# Minibinder variants against a bacterial Rieske domain protein

The target is a bacterial Rieske 2Fe-2S domain-containing protein. Its site consists mostly of loops and strands, with several acidic side chains and a loop bearing tryptophan, arginine and histidine.

Target sequence: MSTGVETIDVCAFDELGSGEARRVDVAGHRLAVVRVDDDVYVIGDRCTHAEASLAEGEVDTETLHIECWRHGSSFSLVTGEPDVPPATKATPVYDARVEEGRVVVAVSVAAEEAHRG

Starting design, a 93-residue minibinder: SRLERVIRRLKSLRTERENDRLNEKFYYEIKGLIARERARIARLGGAAEARLRRKRSFADYIRAEDPALYARLVELRAIRKAIFRAARDRFAR

Folding the sequences together gives this model.
Amino acid sequence: MSTGVETIDVCAFDELGSGEARRVDVAGHRLAVVRVDDDVYVIGDRCTHAEASLAEGEVDTETLHIECWRHGSSFSLVTGEPDVPPATKATPVYDARVEEGRVVVAVSVAAEEAHRG
Amino acid sequence: SRLERVIRRLKSLRTERENDRLNEKFYYEIKGLIARERARIARLGGAAEARLRRKRSFADYIRAEDPALYARLVELRAIRKAIFRAARDRFAR
Repeated sequence: MSTGVETIDVCAFDELGSGEARRVDVAGHRLAVVRVDDDVYVIGDRCTHAEASLAEGEVDTETLHIECWRHGSSFSLVTGEPDVPPATKATPVYDARVEEGRVVVAVSVAAEEAHRG
Repeated sequence: SRLERVIRRLKSLRTERENDRLNEKFYYEIKGLIARERARIARLGGAAEARLRRKRSFADYIRAEDPALYARLVELRAIRKAIFRAARDRFAR
């Protein structure tokens, strides 16, 4: 059990199209929320190589990756791992699901790097 | 072709900054095309928005609804992939 985990409602599921990503800033976390078919994936929105929003990149619904628009590393929506340089570090992956038409995400409060404010 | 011209230009670039600027040019071109298409779908409303939601991706929607725009986006994405590859080959850390 993670210390300080909160489950947070981030958006309506129907507001996302399949293959669509959007940036959501919530509780000090900067998230990329991605829908593929009936599934949702949530990873950290900040490309680990550069200051770029992953939610502004292209989603590949066949490989479940999102491509950073600045330098072209793609990140797995499942593991957060980049596929090619220049990114070499994974972005955080968050436990997310759809409950009663809402996208909800579990975030760690004190344990998340994005909270280092 | 446009892709061929960019590939030739990439050989003459000397710095990562030059590569990044060229890449950003094509990024904003893609972003502009996508924004215009999303605005068009919003103006049409209803049935168009429903057709988009039934597709696995915006790219699939465009392929079905506007093949010329799709071909344009495919070319621009190929250009950006060539720029990404050049950067990785020459400036990777």

All structures and binding effects here are computed rather than measured. Each round modifies the best design so far. Changes always refer to the binder, and their contact partners belong to the target.

## Helices 2 and 5 at the target's W69–G72 stretch

Round 1 makes Y27->E/R80->N. Binder Y27 rests against target W69, and R80 hydrogen-bonds to that tryptophan's backbone. Predicted binding worsens. No reliable pose emerges, though disturbing both contacts with W69 is a plausible cause.

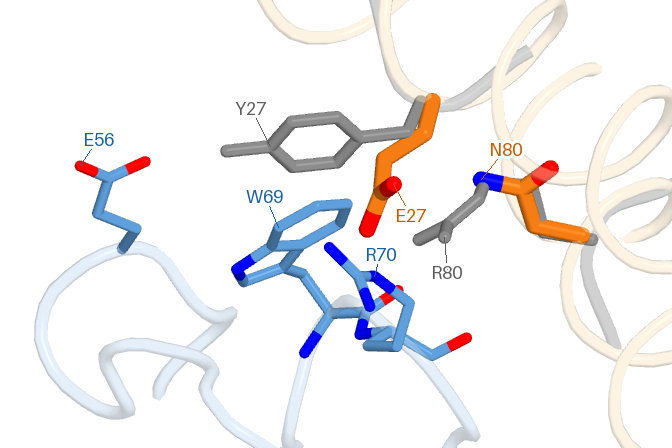
Y27->E/R80->N overlaid on the earlier pose near target E56, W69 and R70, with old side chains gray, new ones orange and target residues blue. Dashes in these pictures mark polar contacts in a single prediction; the text counts only contacts that most of the models share.

Round 2 tries K81->R/F84->L/R88->Y. K81 forms a salt bridge with target E67, F84 lies against H71 and G72, and R88 grazes H71, V84 and P85. As a result of these changes, computed affinity decreases. The binder's placement is uncertain, and no single change can be blamed.

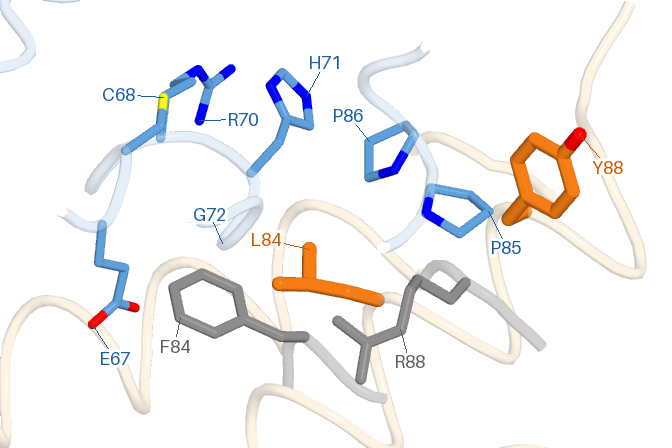
F84->L/R88->Y near target H71, G72, P85 and P86.

Round 3 tests E24->R/F84->L/R88->Y, repeating two of those changes and replacing E24, which touches target W69 and pairs with R70. Modelled binding drops. The pose is unresolved, but an arginine facing R70 could turn attraction into repulsion.

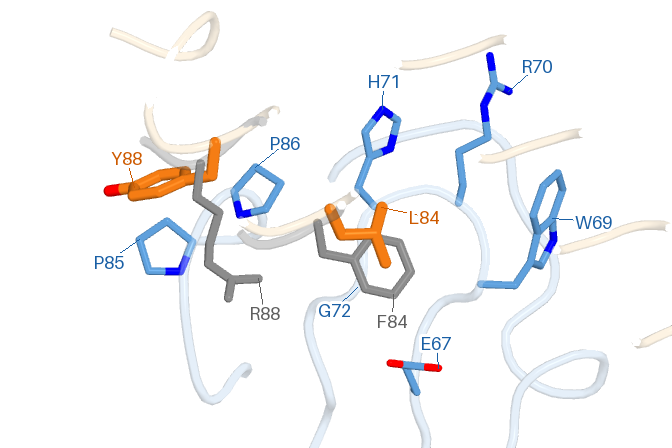
F84->L/R88->Y beside target W69 through G72, P85 and P86.

Round 4 makes K55->R/F84->K, altering a loop lysine that brushes target S18 and the ring on H71 and G72. Binding is predicted to worsen. There is no dependable pose to explain why.

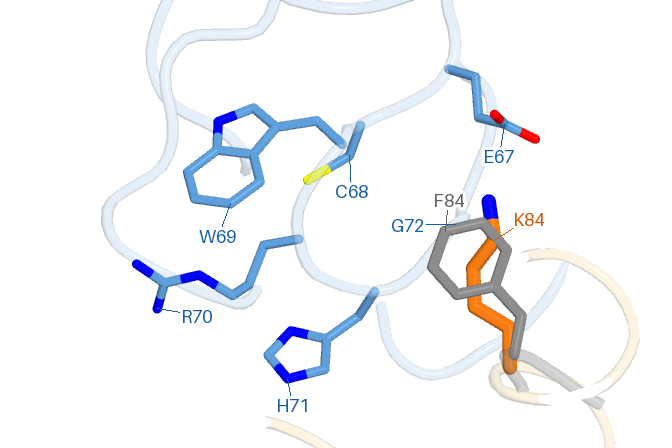
F84->K overlaid on the earlier pose beside target E67 through G72.

Round 5 tries R80->I/F84->L, replacing the arginine bonded to the backbone of target W69 and the same ring. Expected affinity decreases, so the starting design remains the best design so far. The new contacts are uncertain, although an isoleucine side chain cannot supply the arginine's hydrogen bond.

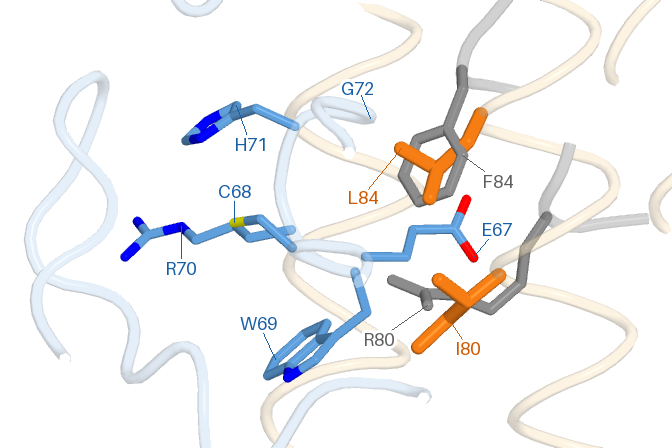
R80->I/F84->L beside target E67 through G72.

Round 6 makes F84->S/A92->F. F84 covers target H71 and G72, while A92, near the end of helix 5, has no lasting contact. Predicted binding rises, and both changes are carried forward. S84 hydrogen-bonds to the backbone of W69, and F92 reaches H49 and P86. The pose shifts, moving binder D20 from H71 to W69 and R70, and binder Y27 off W69. The added aromatic packing may drive the gain, but the two changes are not tested separately.

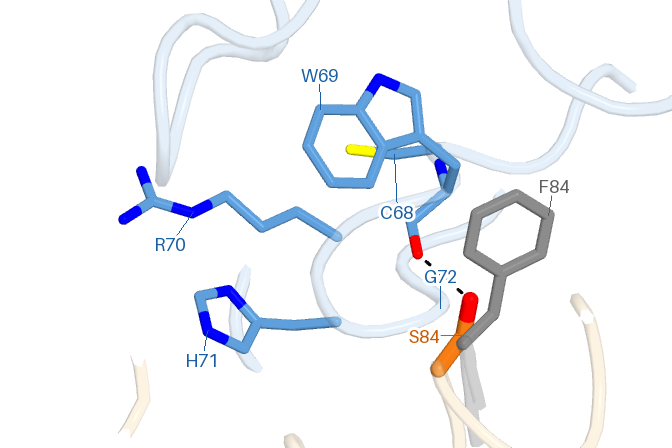
F84->S near target C68 through G72, with the old binder overlaid on the new pose.

## Contacts around target E56 and W69

Round 7 makes Y27->H alone, at a helix 2 tyrosine that now leans on target E56. Modelled binding improves greatly, and H27 is kept. The histidine packs against both E56 and W69 and hydrogen-bonds to each, while binder D20 and N23 regain their bonds to H71 and the R70 backbone. A smaller ring that can both donate and accept hydrogen bonds probably fits better between the carboxylate and the indole.

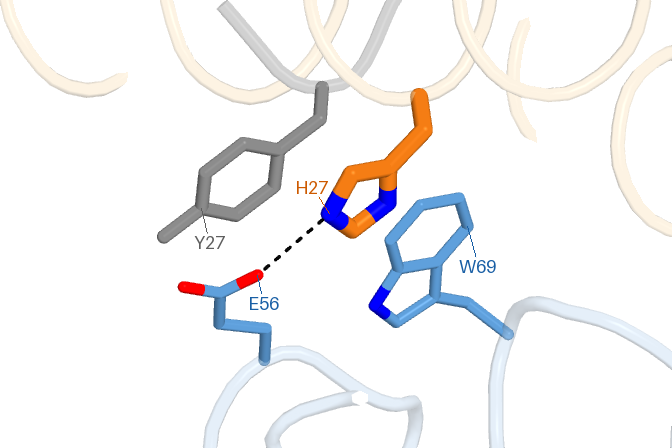
Y27->H with target E56 and W69.

Round 8 tries H27->Y/S84->L. H27 bridges target E56 and W69, while S84 bonds to the backbone of W69 and R70 and touches H71. With this pair, computed affinity decreases. Y27 bonds to the E56 backbone and rests on W69, and L84 sits on H71 and G72. Losing the hydrogen bonds of the histidine and serine may outweigh these replacements.

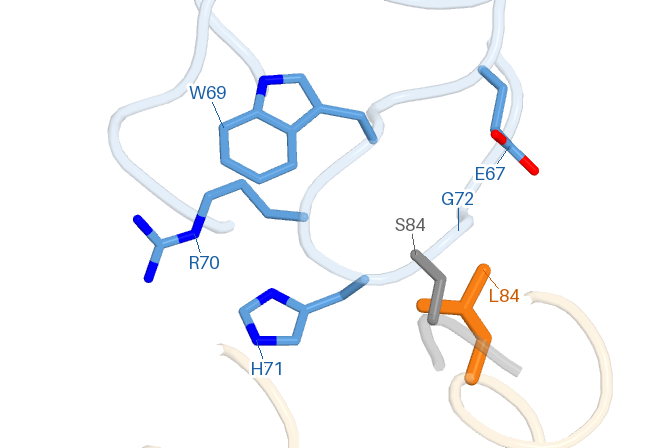
S84->L near target E67 and W69 through G72.

Round 9 makes H27->Y/Y28->E, replacing the same histidine and a neighbor that only skims target W69. Predicted binding drops sharply, with no trustworthy pose. The return to tyrosine probably contributes, given round 7, while the share of E28 is unknown.

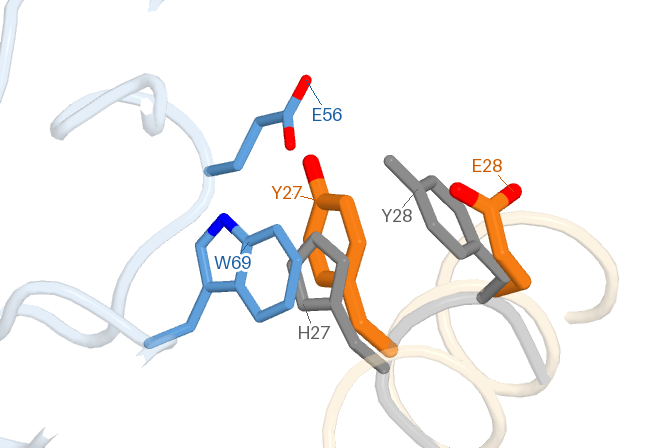
H27->Y/Y28->E overlaid on the earlier pose at target E56 and W69.

## The end of helix 5 and the target's prolines

Round 10 tests D20->G/K81->Y/F92->L. D20 hydrogen-bonds to target H71, K81 now pairs with E58, and F92 lies against H49, H71 and P86. Modelled binding worsens greatly. The binder cannot be placed reliably, but removing two charged partners and an aromatic ring could be costly, and glycine may also loosen helix 2.

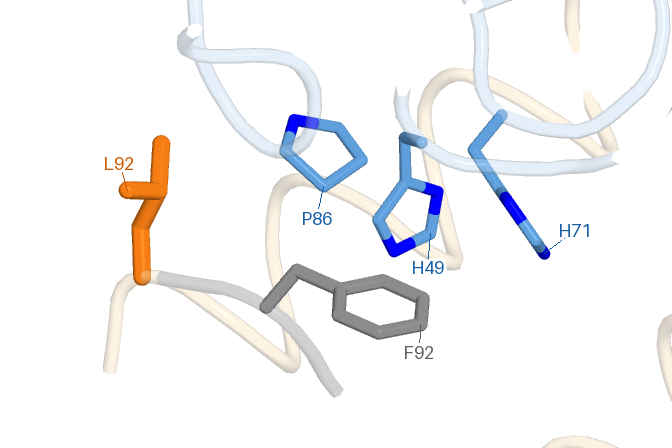
F92->L overlaid on the earlier pose at target H49, H71 and P86.

Round 11 makes H27->Y/R88->F/F92->L. H27 and F92 hold the contacts just described, while R88 bonds to the backbone of target G72 and runs along V84, P85 and P86. Expected affinity decreases steeply, and the pose is again uncertain. Helices 2 and 5 may both lose their grip.

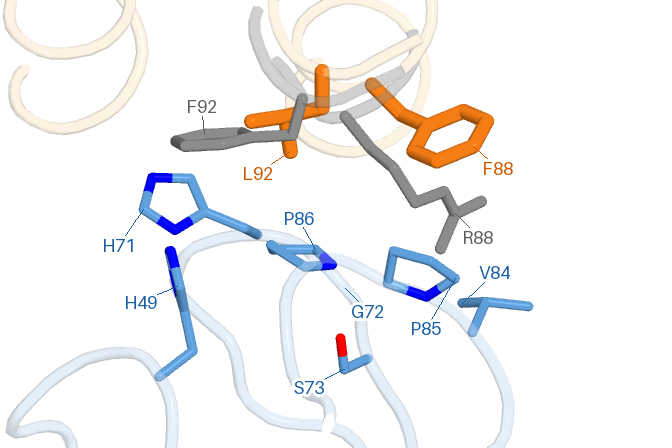
R88->F/F92->L overlaid on the earlier pose near target H49, H71, G72, P85 and P86.

## Along helix 2 and the middle of helix 5

Round 12 tries I34->Y alone, at a helix 2 position with no persistent target contact. Computed binding drops sharply. Y34 finds no steady partner either. Binder F92 leaves target H49 and H71 for P85, F91 meets P86, and K81 stops packing against E58. This suggests an indirect effect on how helix 5 sits, though the contacts do not show its cause.

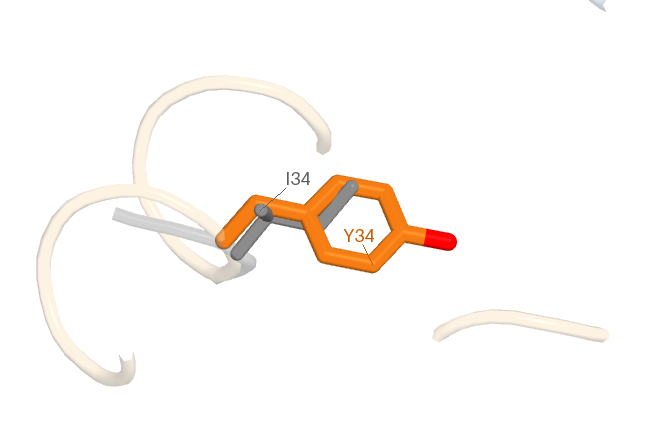
I34->Y, with no target residue near enough to draw.

Round 13 makes D20->Q/A87->S. D20 hydrogen-bonds to target H71, which A87 only brushes. Binding is predicted to worsen greatly. Both new side chains merely graze the target, and hydrogen bonds from binder H27 to W69 and from S84 to the R70 backbone disappear. Losing the carboxylate beside R70 and H71 is a likely reason, although S87 may contribute.

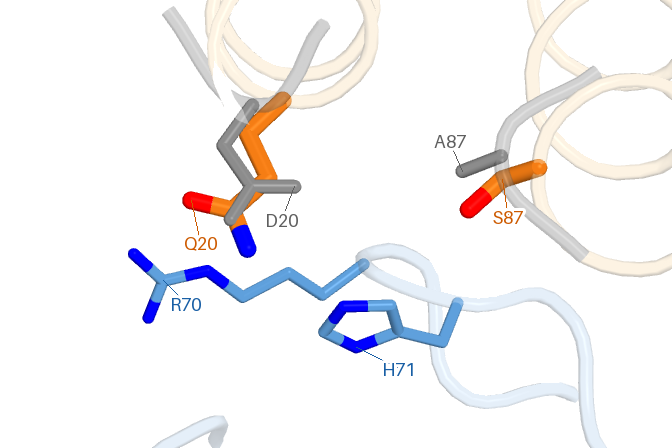
D20->Q/A87->S with target R70 and H71.

Round 14 tests E16->L/E24->Y/Y28->E. E24 packs against target W69 and R70 and forms a salt bridge with the latter, while E16 and Y28 lightly touch H71 and W69, respectively. Modelled affinity roughly holds, and the changes are not kept. L16 stays marginal, Y24 rests on W69, and E28 has no stable partner. Binder D20 picks up a salt bridge to R70, which may compensate for the one lost.

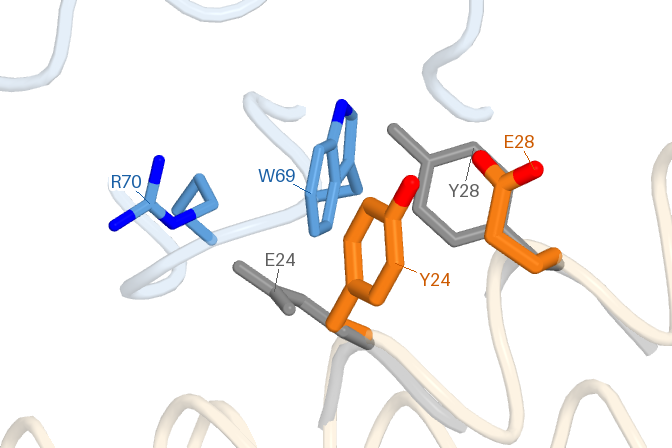
E24->Y/Y28->E with target W69 and R70.

Round 15 makes S84->F/R88->Y. S84 bonds to the backbone of target W69 and R70, and R88 bonds to that of G72 while lying along V84 through P86. Predicted binding rises, and both changes are carried forward. F84 spreads across E67 and W69 through G72, and Y88 settles on P85 and P86. Aromatic rings often pack well on prolines, and the broad contact of the two rings may outweigh the lost hydrogen bonds, including that from binder H27 to W69.

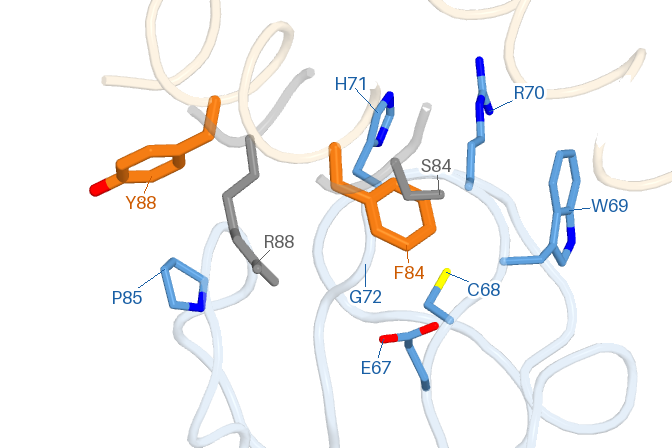
S84->F/R88->Y with target E67 through G72 and P85.

Round 16 tries D20->E/F84->L. D20 pairs with target R70 and bonds to H71, while F84 covers the stretch just described. Computed binding worsens greatly. E20 keeps only the H71 bond, and L84 reaches only H71 and G72. Binder Y88 also leaves the prolines, and K81 loses a salt bridge to E67. Leucine may cover too little surface to seat helix 5, though the longer acid could also be responsible.

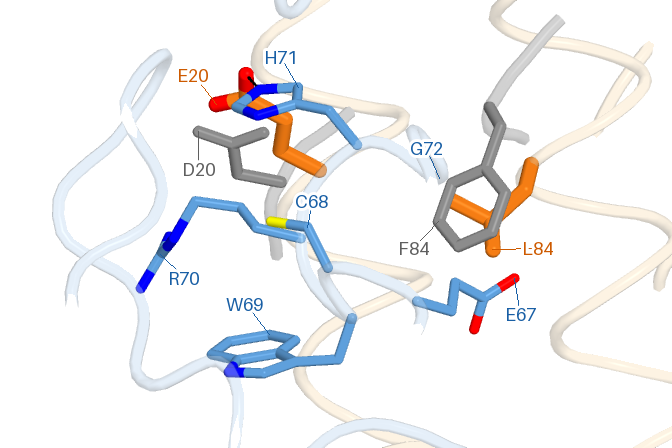
D20->E/F84->L with target E67 through G72.

Round 17 makes N19->Y/I34->Y/K55->Q. N19 and I34 have no lasting contacts, and K55 skims target S18. Expected affinity increases, and all three changes are kept. Y19 stays free and Q55 still skims S18, but Y34 packs against E58 and hydrogen-bonds to it. Binder R56 gains a backbone bond with G19, while K31 loses its salt bridge to E56. The E58 contact may explain the contrast with round 12, but both the accompanying changes and the parent design differ, so Y34 cannot take sole credit.

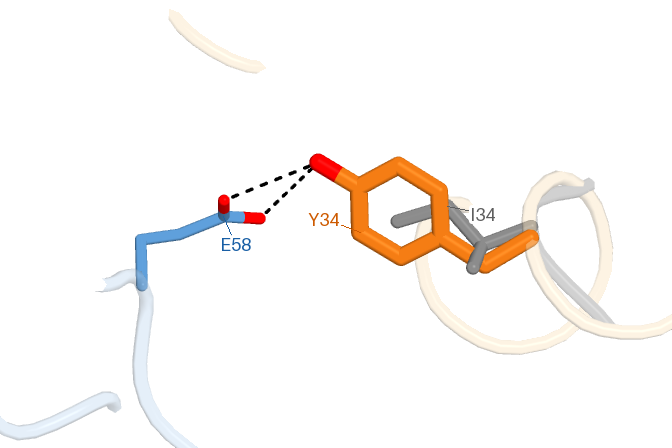
I34->Y with target E58.

## The whole interface

The best design overall comes from round 17 and is predicted to bind far better than the start. It carries N19->Y/Y27->H/I34->Y/K55->Q/R88->Y/A92->F, with phenylalanine back at position 84.

Final sequence: SRLERVIRRLKSLRTEREYDRLNEKFHYEIKGLYARERARIARLGGAAEARLRRQRSFADYIRAEDPALYARLVELRAIRKAIFRAAYDRFFR

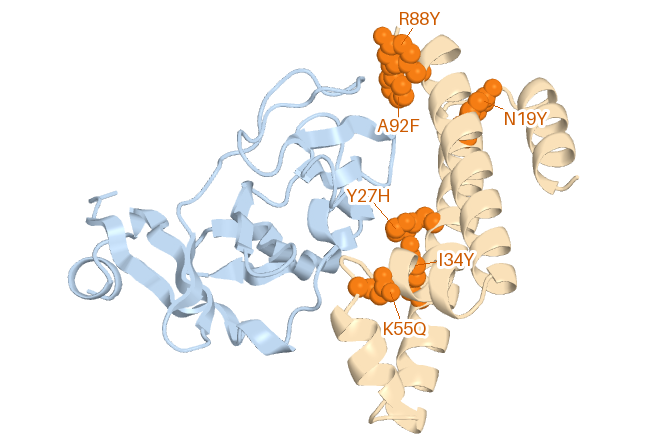
The final complex, with the target pale blue, the binder pale orange and side chains that differ from the start as orange spheres.

The predictions favor a binder that meets the target's W69–G72 stretch with polar groups from helix 2 and aromatic rings from helix 5. Histidine at binder position 27, against target E56 and W69, has the clearest support because it is tested alone. Combined changes point to aspartate at 20 for H71, phenylalanine at 84 across W69 through G72, tyrosine at 88 on P85 and P86, and phenylalanine at 92 on H49, H71 and P86.

Around this core, the favored design answers the target's acids with basic side chains: binder R56 pairs with D37, R77 with E58, and K81 with E67. Binder N23 and R80 hydrogen-bond to the target backbone, and E24 pairs with R70, although that salt bridge appears replaceable.

The predictions disfavor tyrosine at 27, and tyrosine at 34 where it fails to reach target E58. Every variant that replaces binder D20 or R80, or puts leucine at 84 or 92, is also predicted to bind worse, though each of these changes comes with others.